# Side-chain replacements in a minibinder against a Lentibacillus LexA domain

A protein surface crowded with lysine and arginine poses a chemical problem. Its long, flexible side chains are comfortable in water, so a partner must repay the cost of desolvating them while also fitting the nonpolar groups scattered between. The site examined here, on the LexA repressor DNA-binding domain-containing protein from Lentibacillus, was such a surface. All structures and binding effects described below were computed, and none was measured.

Target sequence: MQLSDFERKLVTILKHNNKKGKVPSIRELEVRSGHSSDEIQKSVNDLINRNWIEENNGEWIVKNKLF

Starting 94-residue minibinder: NSKEDLELRRIEVEFQRDYAEELAEIVENGSSDMSRSQILDELRFLRRDVRATIRALRTFLRENDDVDADEVYKLIDILESIIELIERLIRRLQ

Co-folded model of the target and the binder:
Amino acid sequence: MQLSDFERKLVTILKHNNKKGKVPSIRELEVRSGHSSDEIQKSVNDLINRNWIEENNGEWIVKNKLF
Amino acid sequence: NSKEDLELRRIEVEFQRDYAEELAEIVENGSSDMSRSQILDELRFLRRDVRATIRALRTFLRENDDVDADEVYKLIDILESIIELIERLIRRLQ
């Protein structure tokens, strides 16, 4: 199960925010990933379906360790 | 606004620096579950990610004439130093 560079970047940003107990805004994700909100939502939905991320209380929580 | 966006970009640069330093510690100390090939893959990903951040900062500077250009150049300088570190680590592991 291979992640694209964009998917790896999203997971990395989310993991960083999870450790800090923060929920990133869509703007933060756009700026830090370099992708649009539509691309982010589509990729997060795919990552949820592949069990990399779960949605919990309006928050995206990374389930898998990349490294 | 552009000031808020610059702050978010600074956060990303600081994260990439911290992550590169973490990978450097793993290479030097061998104190991780990661295999040699996993470390190399991660270093190569981070190098691509840092290069993309440099490009994004240059685009940001072009599109936002109201930002502190000196700060943007400082962030780019940090990222270029990170690339030099990553390239040294990759050479050591190859």

The binder met the target through its first two helices and the loop between them. A script chose the replacements, all in the binder, and each mutant was built on and compared with the running best.

## The first helix and its neighbors

Mutant 1 combined E12→D and E42→H. E12 had formed salt bridges with target K9 and R32, while E42 had paired with target R8 and rested on F67. The mutant was predicted to bind better and became the running best. D12 kept its bridges, and H42 lay against target L66 and F67, hydrogen bonding to the L66 backbone. A ring may have suited this nonpolar patch better than a carboxylate, although neither replacement was tested alone.

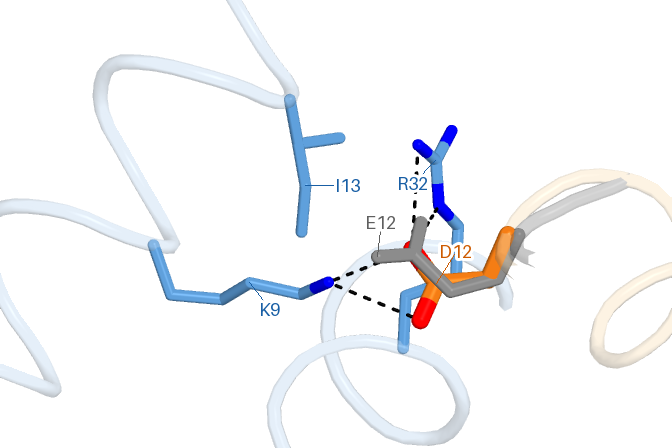
E12→D beside target K9, I13 and R32, with the old side chain gray, the new one orange and target residues blue. These views use one predicted model apiece and draw its polar contacts as dashes; a bond that most other predictions lack is treated as absent in the text.

In mutant 2, L8→A shortened a leucine lying across target R27, E28 and V31, and I11→E replaced an isoleucine that grazed target R32. The modelled interface deteriorated. A8 no longer reached R27, and E11 paired with target K22 but sat near E28. Lost packing or repulsion between the glutamates could have been responsible.

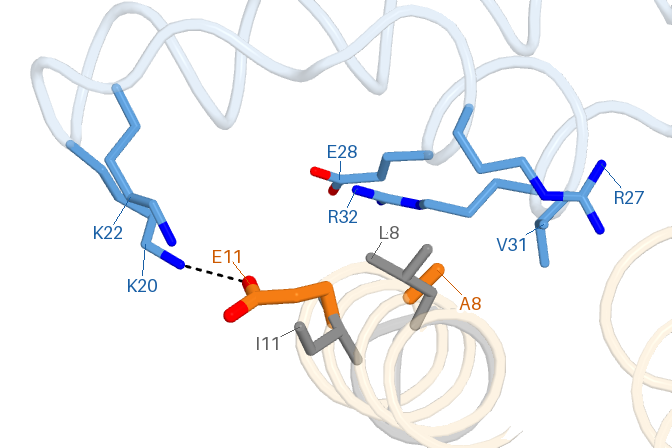
L8→A and I11→E with target K20, K22, R27, E28, V31 and R32.

Mutant 3 carried D5→E, R9→E and D41→Y. Binder D5 and D41 had paired with target R27 and R8, respectively, and R9 had leaned on target V31. Binding was predicted to be far worse. The binder could not be placed reliably, so no contacts explained the result.

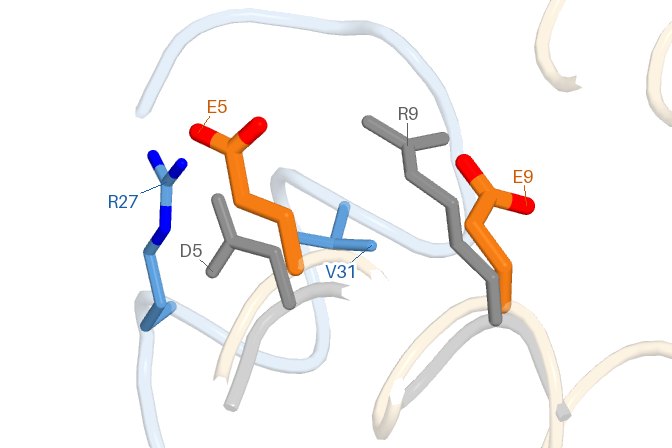
D5→E and R9→E overlaid on the earlier design's pose, near target R27 and V31.

L8→R, F15→Y and E22→Y made up mutant 4. L8 had covered target R27, E28 and V31, F15 had lain on target T12 and H16, and E22 had touched target F67. A much weaker binder was expected, with no dependable binding geometry. An arginine beside target R27 may have introduced repulsion.

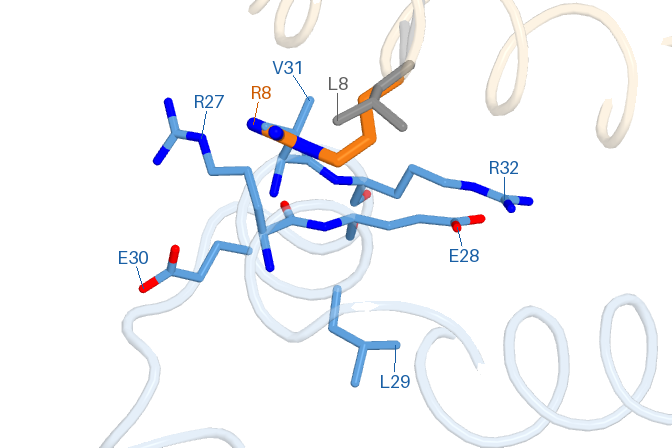
L8→R superimposed on the earlier pose, with target R27 through R32.

Mutant 5 joined R9→Q, at the contact with target V31, to F15→Y, at target T12 and H16. The pair was predicted to destabilize the complex. Both new residues kept the same partners, leaving the loss unexplained by contacts.

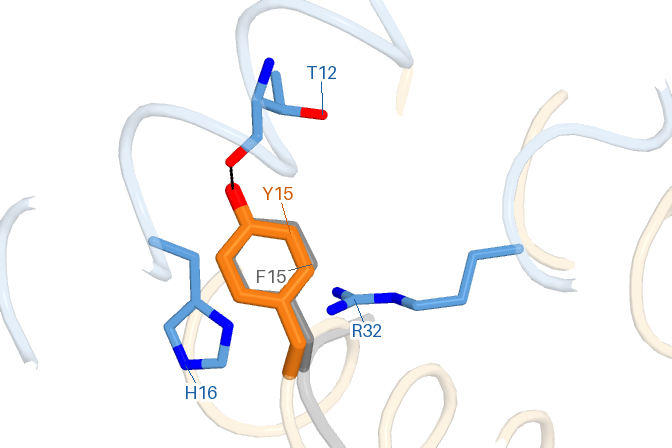
F15→Y beside target T12, H16 and R32.

## The second helix, the loop and the binder's N-terminus

Mutant 6 introduced D41→A and R48→K. D41 had bridged to target R8, and R48 had bridged to target D5 while lying near the like charge of R8. It was predicted to bind worse. K48 kept the bridge, but A41 made no lasting contact and binder F45 left target D5. These losses together may have loosened the second helix.

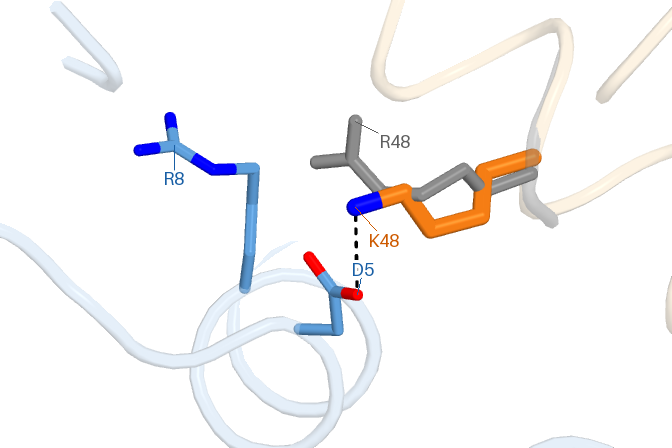
R48→K with target D5 and R8.

Mutant 7 comprised L8→Q, H42→I and F45→E. The original residues had packed against target R27, E28 and V31 (L8), L66 and F67 (H42), and D5, R8 and K9 (F45). The modelled interface deteriorated sharply, and no trustworthy arrangement emerged. Disturbing packing on both helices at once was a possible cause.

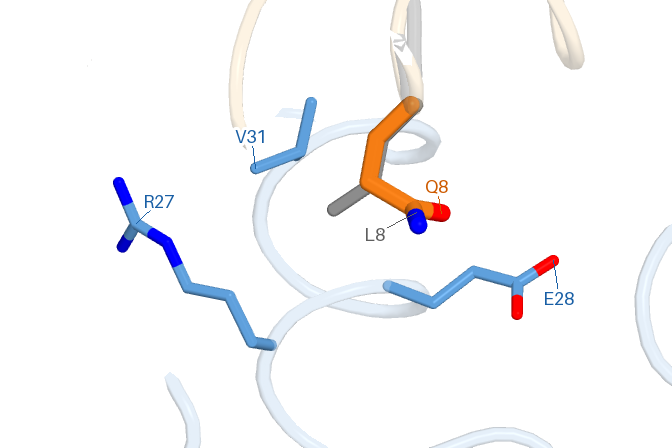
L8→Q placed on the earlier pose, near target R27, E28 and V31.

In mutant 8, R9→A, Q16→D and M34→E altered contacts with target V31, K9 (a faint one) and F67, respectively. The set was predicted to destabilize the complex greatly. A9 and D16 held no steady partner, E34 lay on target L66, and binder L8 lost target R27. New contacts, including binder E22 with target K19, apparently did not offset the lost nonpolar packing.

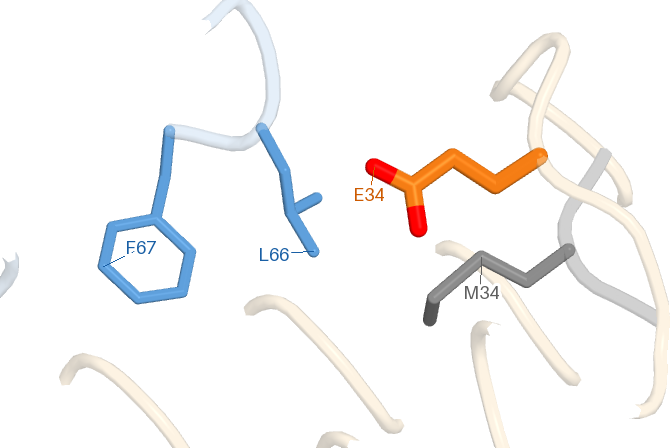
M34→E beside target L66 and F67.

Mutant 9 paired D5→Y with L8→P, changing the aspartate that bridged to target R27 and the leucine on R27, E28 and V31. It was expected to be a far weaker binder. Y5 rested on V31 and P8 on E28 and V31, so neither engaged R27. Proline, lacking an amide hydrogen, may also have distorted the helix.

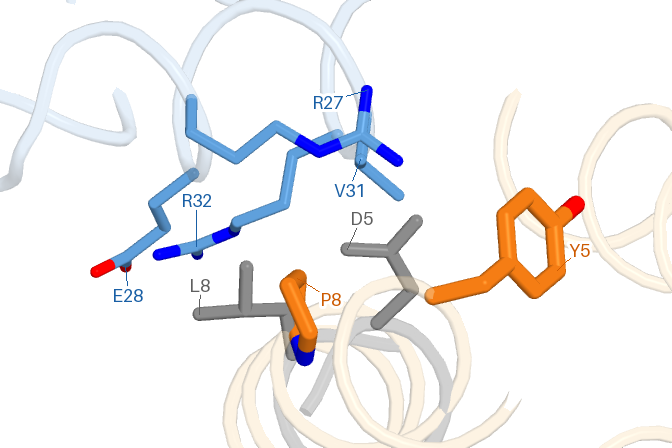
L8→P and D5→Y with target R27, E28, V31 and R32.

D5→N and F45→I formed mutant 10. Binder D5 had paired with target R27, and F45 had spanned target D5, R8 and K9. Much worse binding was predicted, and the binder's position was uncertain. Asparagine cannot form the salt bridge, which may have mattered, but its effect was not separated from the isoleucine's.

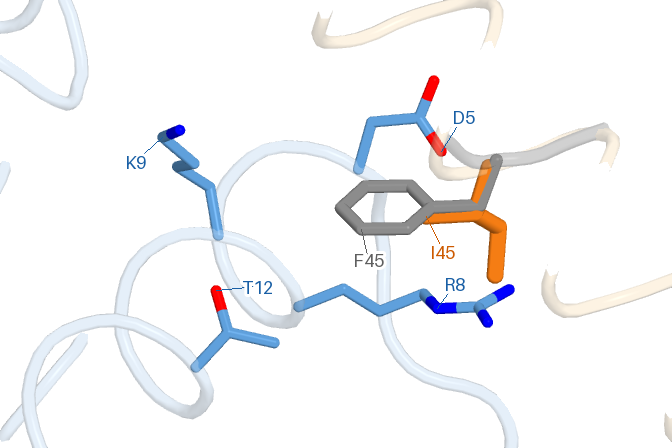
F45→I overlaid on the earlier pose, with target D5, R8, K9 and T12.

## The surface around target H16

Mutant 11 brought together R9→H, I11→E and F15→M. R9 had touched target V31, I11 had skimmed target R32, and F15 had covered target T12 and H16. The modelled interface improved, and all three replacements entered the running best. H9 retained V31, E11 bridged to target K20 and K22, and M15 additionally reached target I13. Binder D18, Y19 and E22 gained contacts with target H16, T12 and K19, respectively. Flexible methionine may have let the helix settle while a reduced positive charge suited the basic surface.

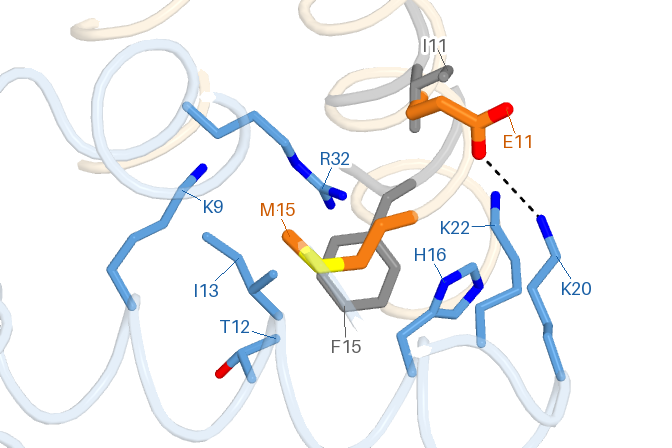
F15→M and I11→E among target K9, T12, I13, H16, K20, K22 and R32.

Mutant 12 contained M15→D, D41→Y and H42→F. M15 had packed on target T12, I13 and H16, D41 had paired with target R8, and H42 had engaged target L66 and F67. Predicted binding was about unchanged, and the running best stood. D15 kept H16 and bridged to target K20 and R32, Y41 had no stable partner, and F42 lay on F67. The new ion pairs may have balanced the losses.

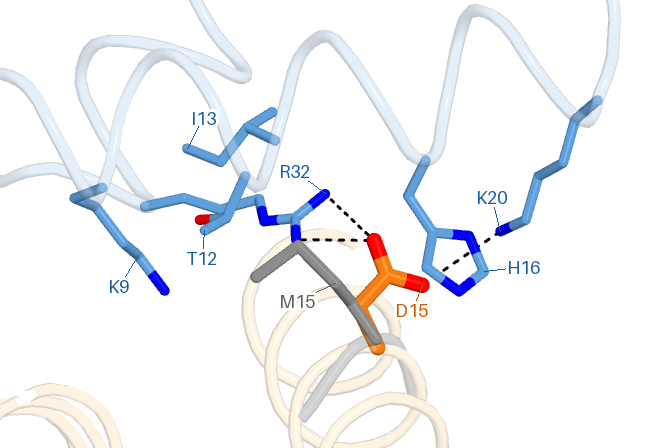
M15→D with target K9, T12, I13, H16, K20 and R32.

In mutant 13, D12→Q and E22→Y replaced acids paired with target K9 and R32 and with target K19, while M15→Y replaced the methionine on target T12, I13 and H16. These were predicted to destabilize the complex severely. Q12 hydrogen bonded to R32, Y15 missed I13, and Y22 kept only target F67. Binder D18 and H42 lost their hydrogen bonds, suggesting that the larger side chains had shifted the fit.

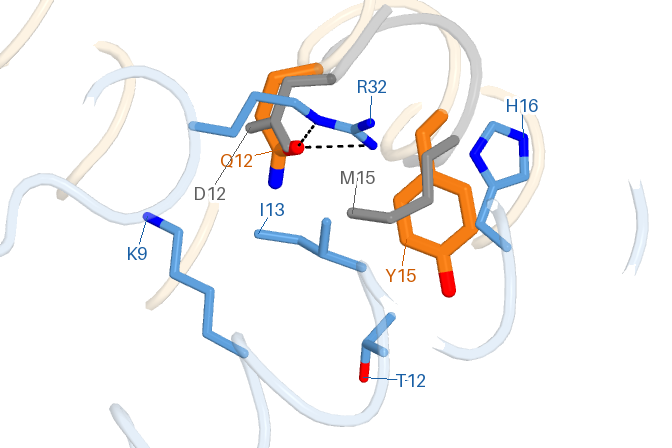
M15→Y and D12→Q near target K9, T12, I13, H16 and R32.

## Charge and packing along both helices

Mutant 14 carried D5→G, D41→E and D49→E, at aspartates that had bridged to target R27, R8 and K9, respectively. A far weaker binder was expected. Both glutamates preserved their bridges, but G5 lost contact, and binder L8, H9 and D12 let go of target R27, V31 and K9. This pattern pointed to a loosened first helix, perhaps owing to the glycine.

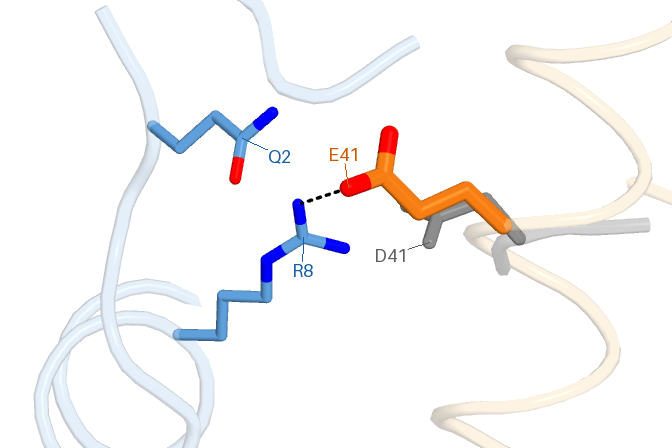
D41→E with target Q2 and R8.

L8→F, H42→Q and F45→M were combined in mutant 15. L8 had lain on target R27, E28 and V31, H42 on target L66 and F67, and F45 on target D5, R8 and K9. The modelled interface neither improved nor deteriorated appreciably, and the mutant was not retained. F8 extended to target R32, whereas Q42 kept only F67 and M45 only R8. Added packing on one helix possibly compensated for losses on the other.

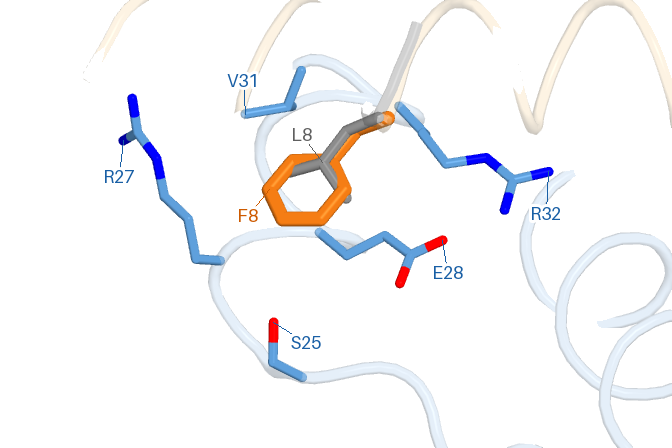
L8→F beside target S25, R27, E28, V31 and R32.

Mutant 16 introduced E11→V, M15→I and Y19→L. E11 had paired with target K20 and K22, M15 had covered target T12, I13 and H16, and Y19 had touched target T12 and F67. It was predicted to bind much worse. V11 and L19 only brushed R32 and T12 on the target, and I15 kept H16 alone. Losing the lysine bridges along with central packing was the likely cause.

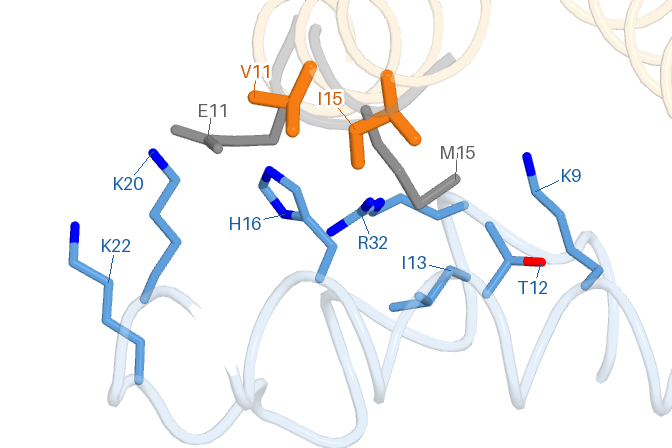
M15→I and E11→V with target K9, T12, I13, H16, K20, K22 and R32.

Mutant 17 comprised D12→N, M15→Q and Y19→V, whose predecessors had met target K9 and R32; T12, I13 and H16; and T12 and F67, respectively. It was expected to bind about as well as the running best, which was kept. N12 hydrogen bonded to K9 and R32, Q15 did so to R32 and the T12 backbone, and V19 rested on F67. Neutral hydrogen bonds apparently stood in for the salt bridges.

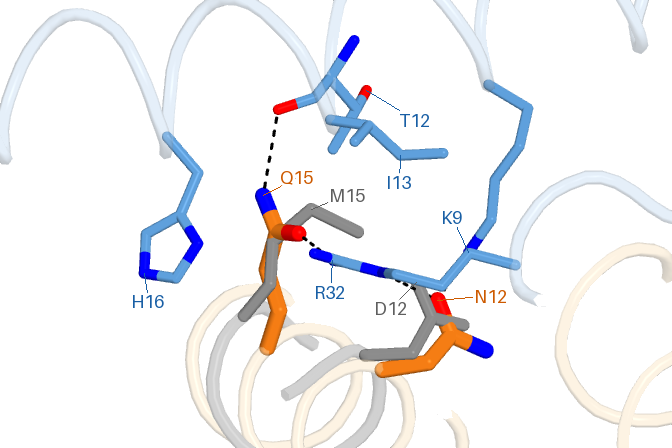
M15→Q and D12→N among target K9, T12, I13, H16 and R32.

In mutant 18, L8→A, Y19→L and H42→F replaced residues touching target R27, E28 and V31; T12 and F67; and L66 and F67, respectively. The combination was predicted to stabilize the complex and became the running best. A8 kept E28 and V31, L19 and F42 both packed on F67, and F42 also reached target R8. Binder D5 gained target V31, and E14 paired with target K20. Greasier surroundings for F67 may have helped, but each replacement had already appeared in an unimproved mutant, so the gain seemed to depend on context.

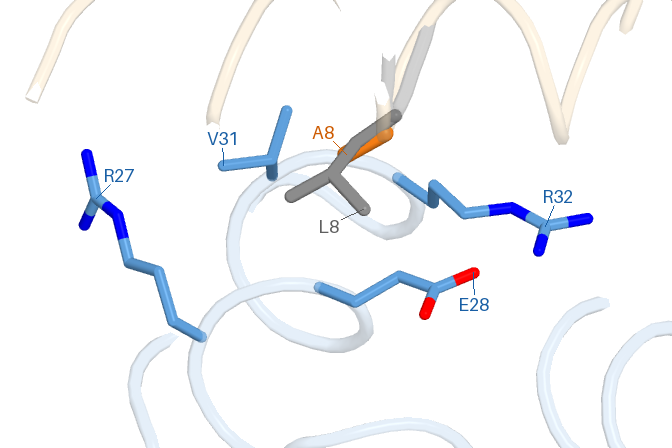
L8→A near target R27, E28, V31 and R32.

Mutant 19 carried Q16→Y, F45→D and D49→Q. Q16 had grazed target K9, F45 had spanned target D5, R8 and K9, and D49 had bridged to K9. Little change in binding was predicted, and the mutant was not adopted. D45 scarcely reached R8, but Y16 and Q49 packed on K9, and Q49 hydrogen bonded to target T12. These contacts may have made up for the missing phenylalanine.

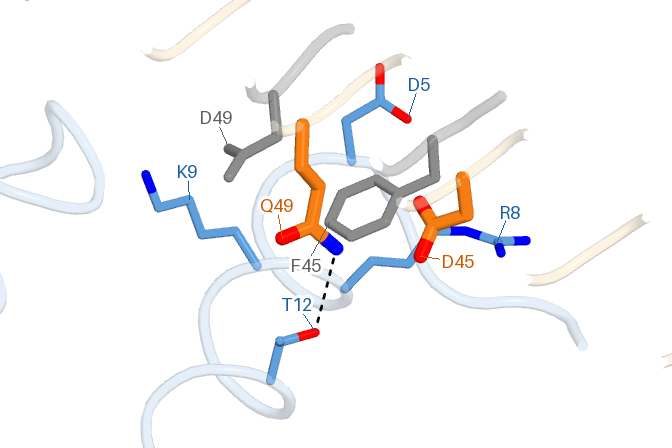
F45→D and D49→Q with target D5, R8, K9 and T12.

## The interface as a whole

Mutant 18 was the best design overall, differing from the start by L8→A, R9→H, I11→E, E12→D, F15→M, Y19→L and E42→F. It was predicted to bind far better than the starting design, with a confidently modelled interface.

Final sequence: NSKEDLEAHREDVEMQRDLAEELAEIVENGSSDMSRSQILDFLRFLRRDVRATIRALRTFLRENDDVDADEVYKLIDILESIIELIERLIRRLQ

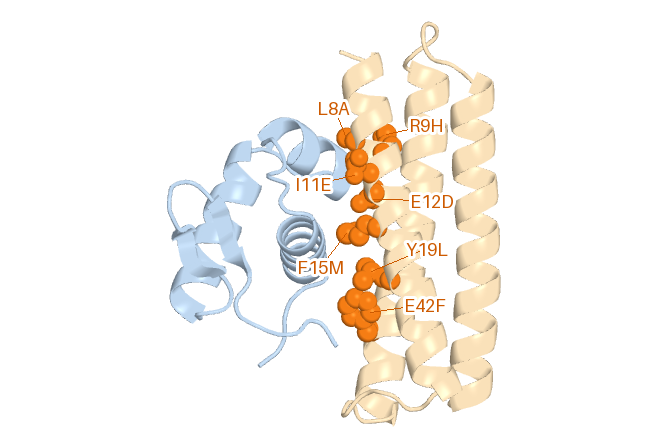
The final complex, with the target pale blue, the binder pale orange and side chains that differ from the start as orange spheres.

The predictions favored acids facing the target's basic residues: binder D5 at R27, E11 at K20 and K22, D12 at K9 and R32, D41 at R8 and D49 at K9. Every mutant that replaced binder D5, even with glutamate, was predicted to bind far worse, although all carried other changes. Individual bridges from positions 12, 41 and 49 could be given up when other contacts formed.

Between the charges, the predictions favored methionine at binder position 15 against target T12, I13 and H16, with aspartate or glutamine tolerated. They also favored nonpolar cover for target F67, supplied chiefly by binder L19, L23, I26, M34 and F42. Alanine at position 8 and histidine at position 9 served against target V31, and F45 covered target R8 and K9 without being indispensable.

Choices to avoid, on the same predictions, were tyrosine or isoleucine at binder position 15, tyrosine at 22, and arginine, glutamine or proline at 8. Because replacements were always made in groups, these preferences applied to combinations and did not establish the effect of any single side chain.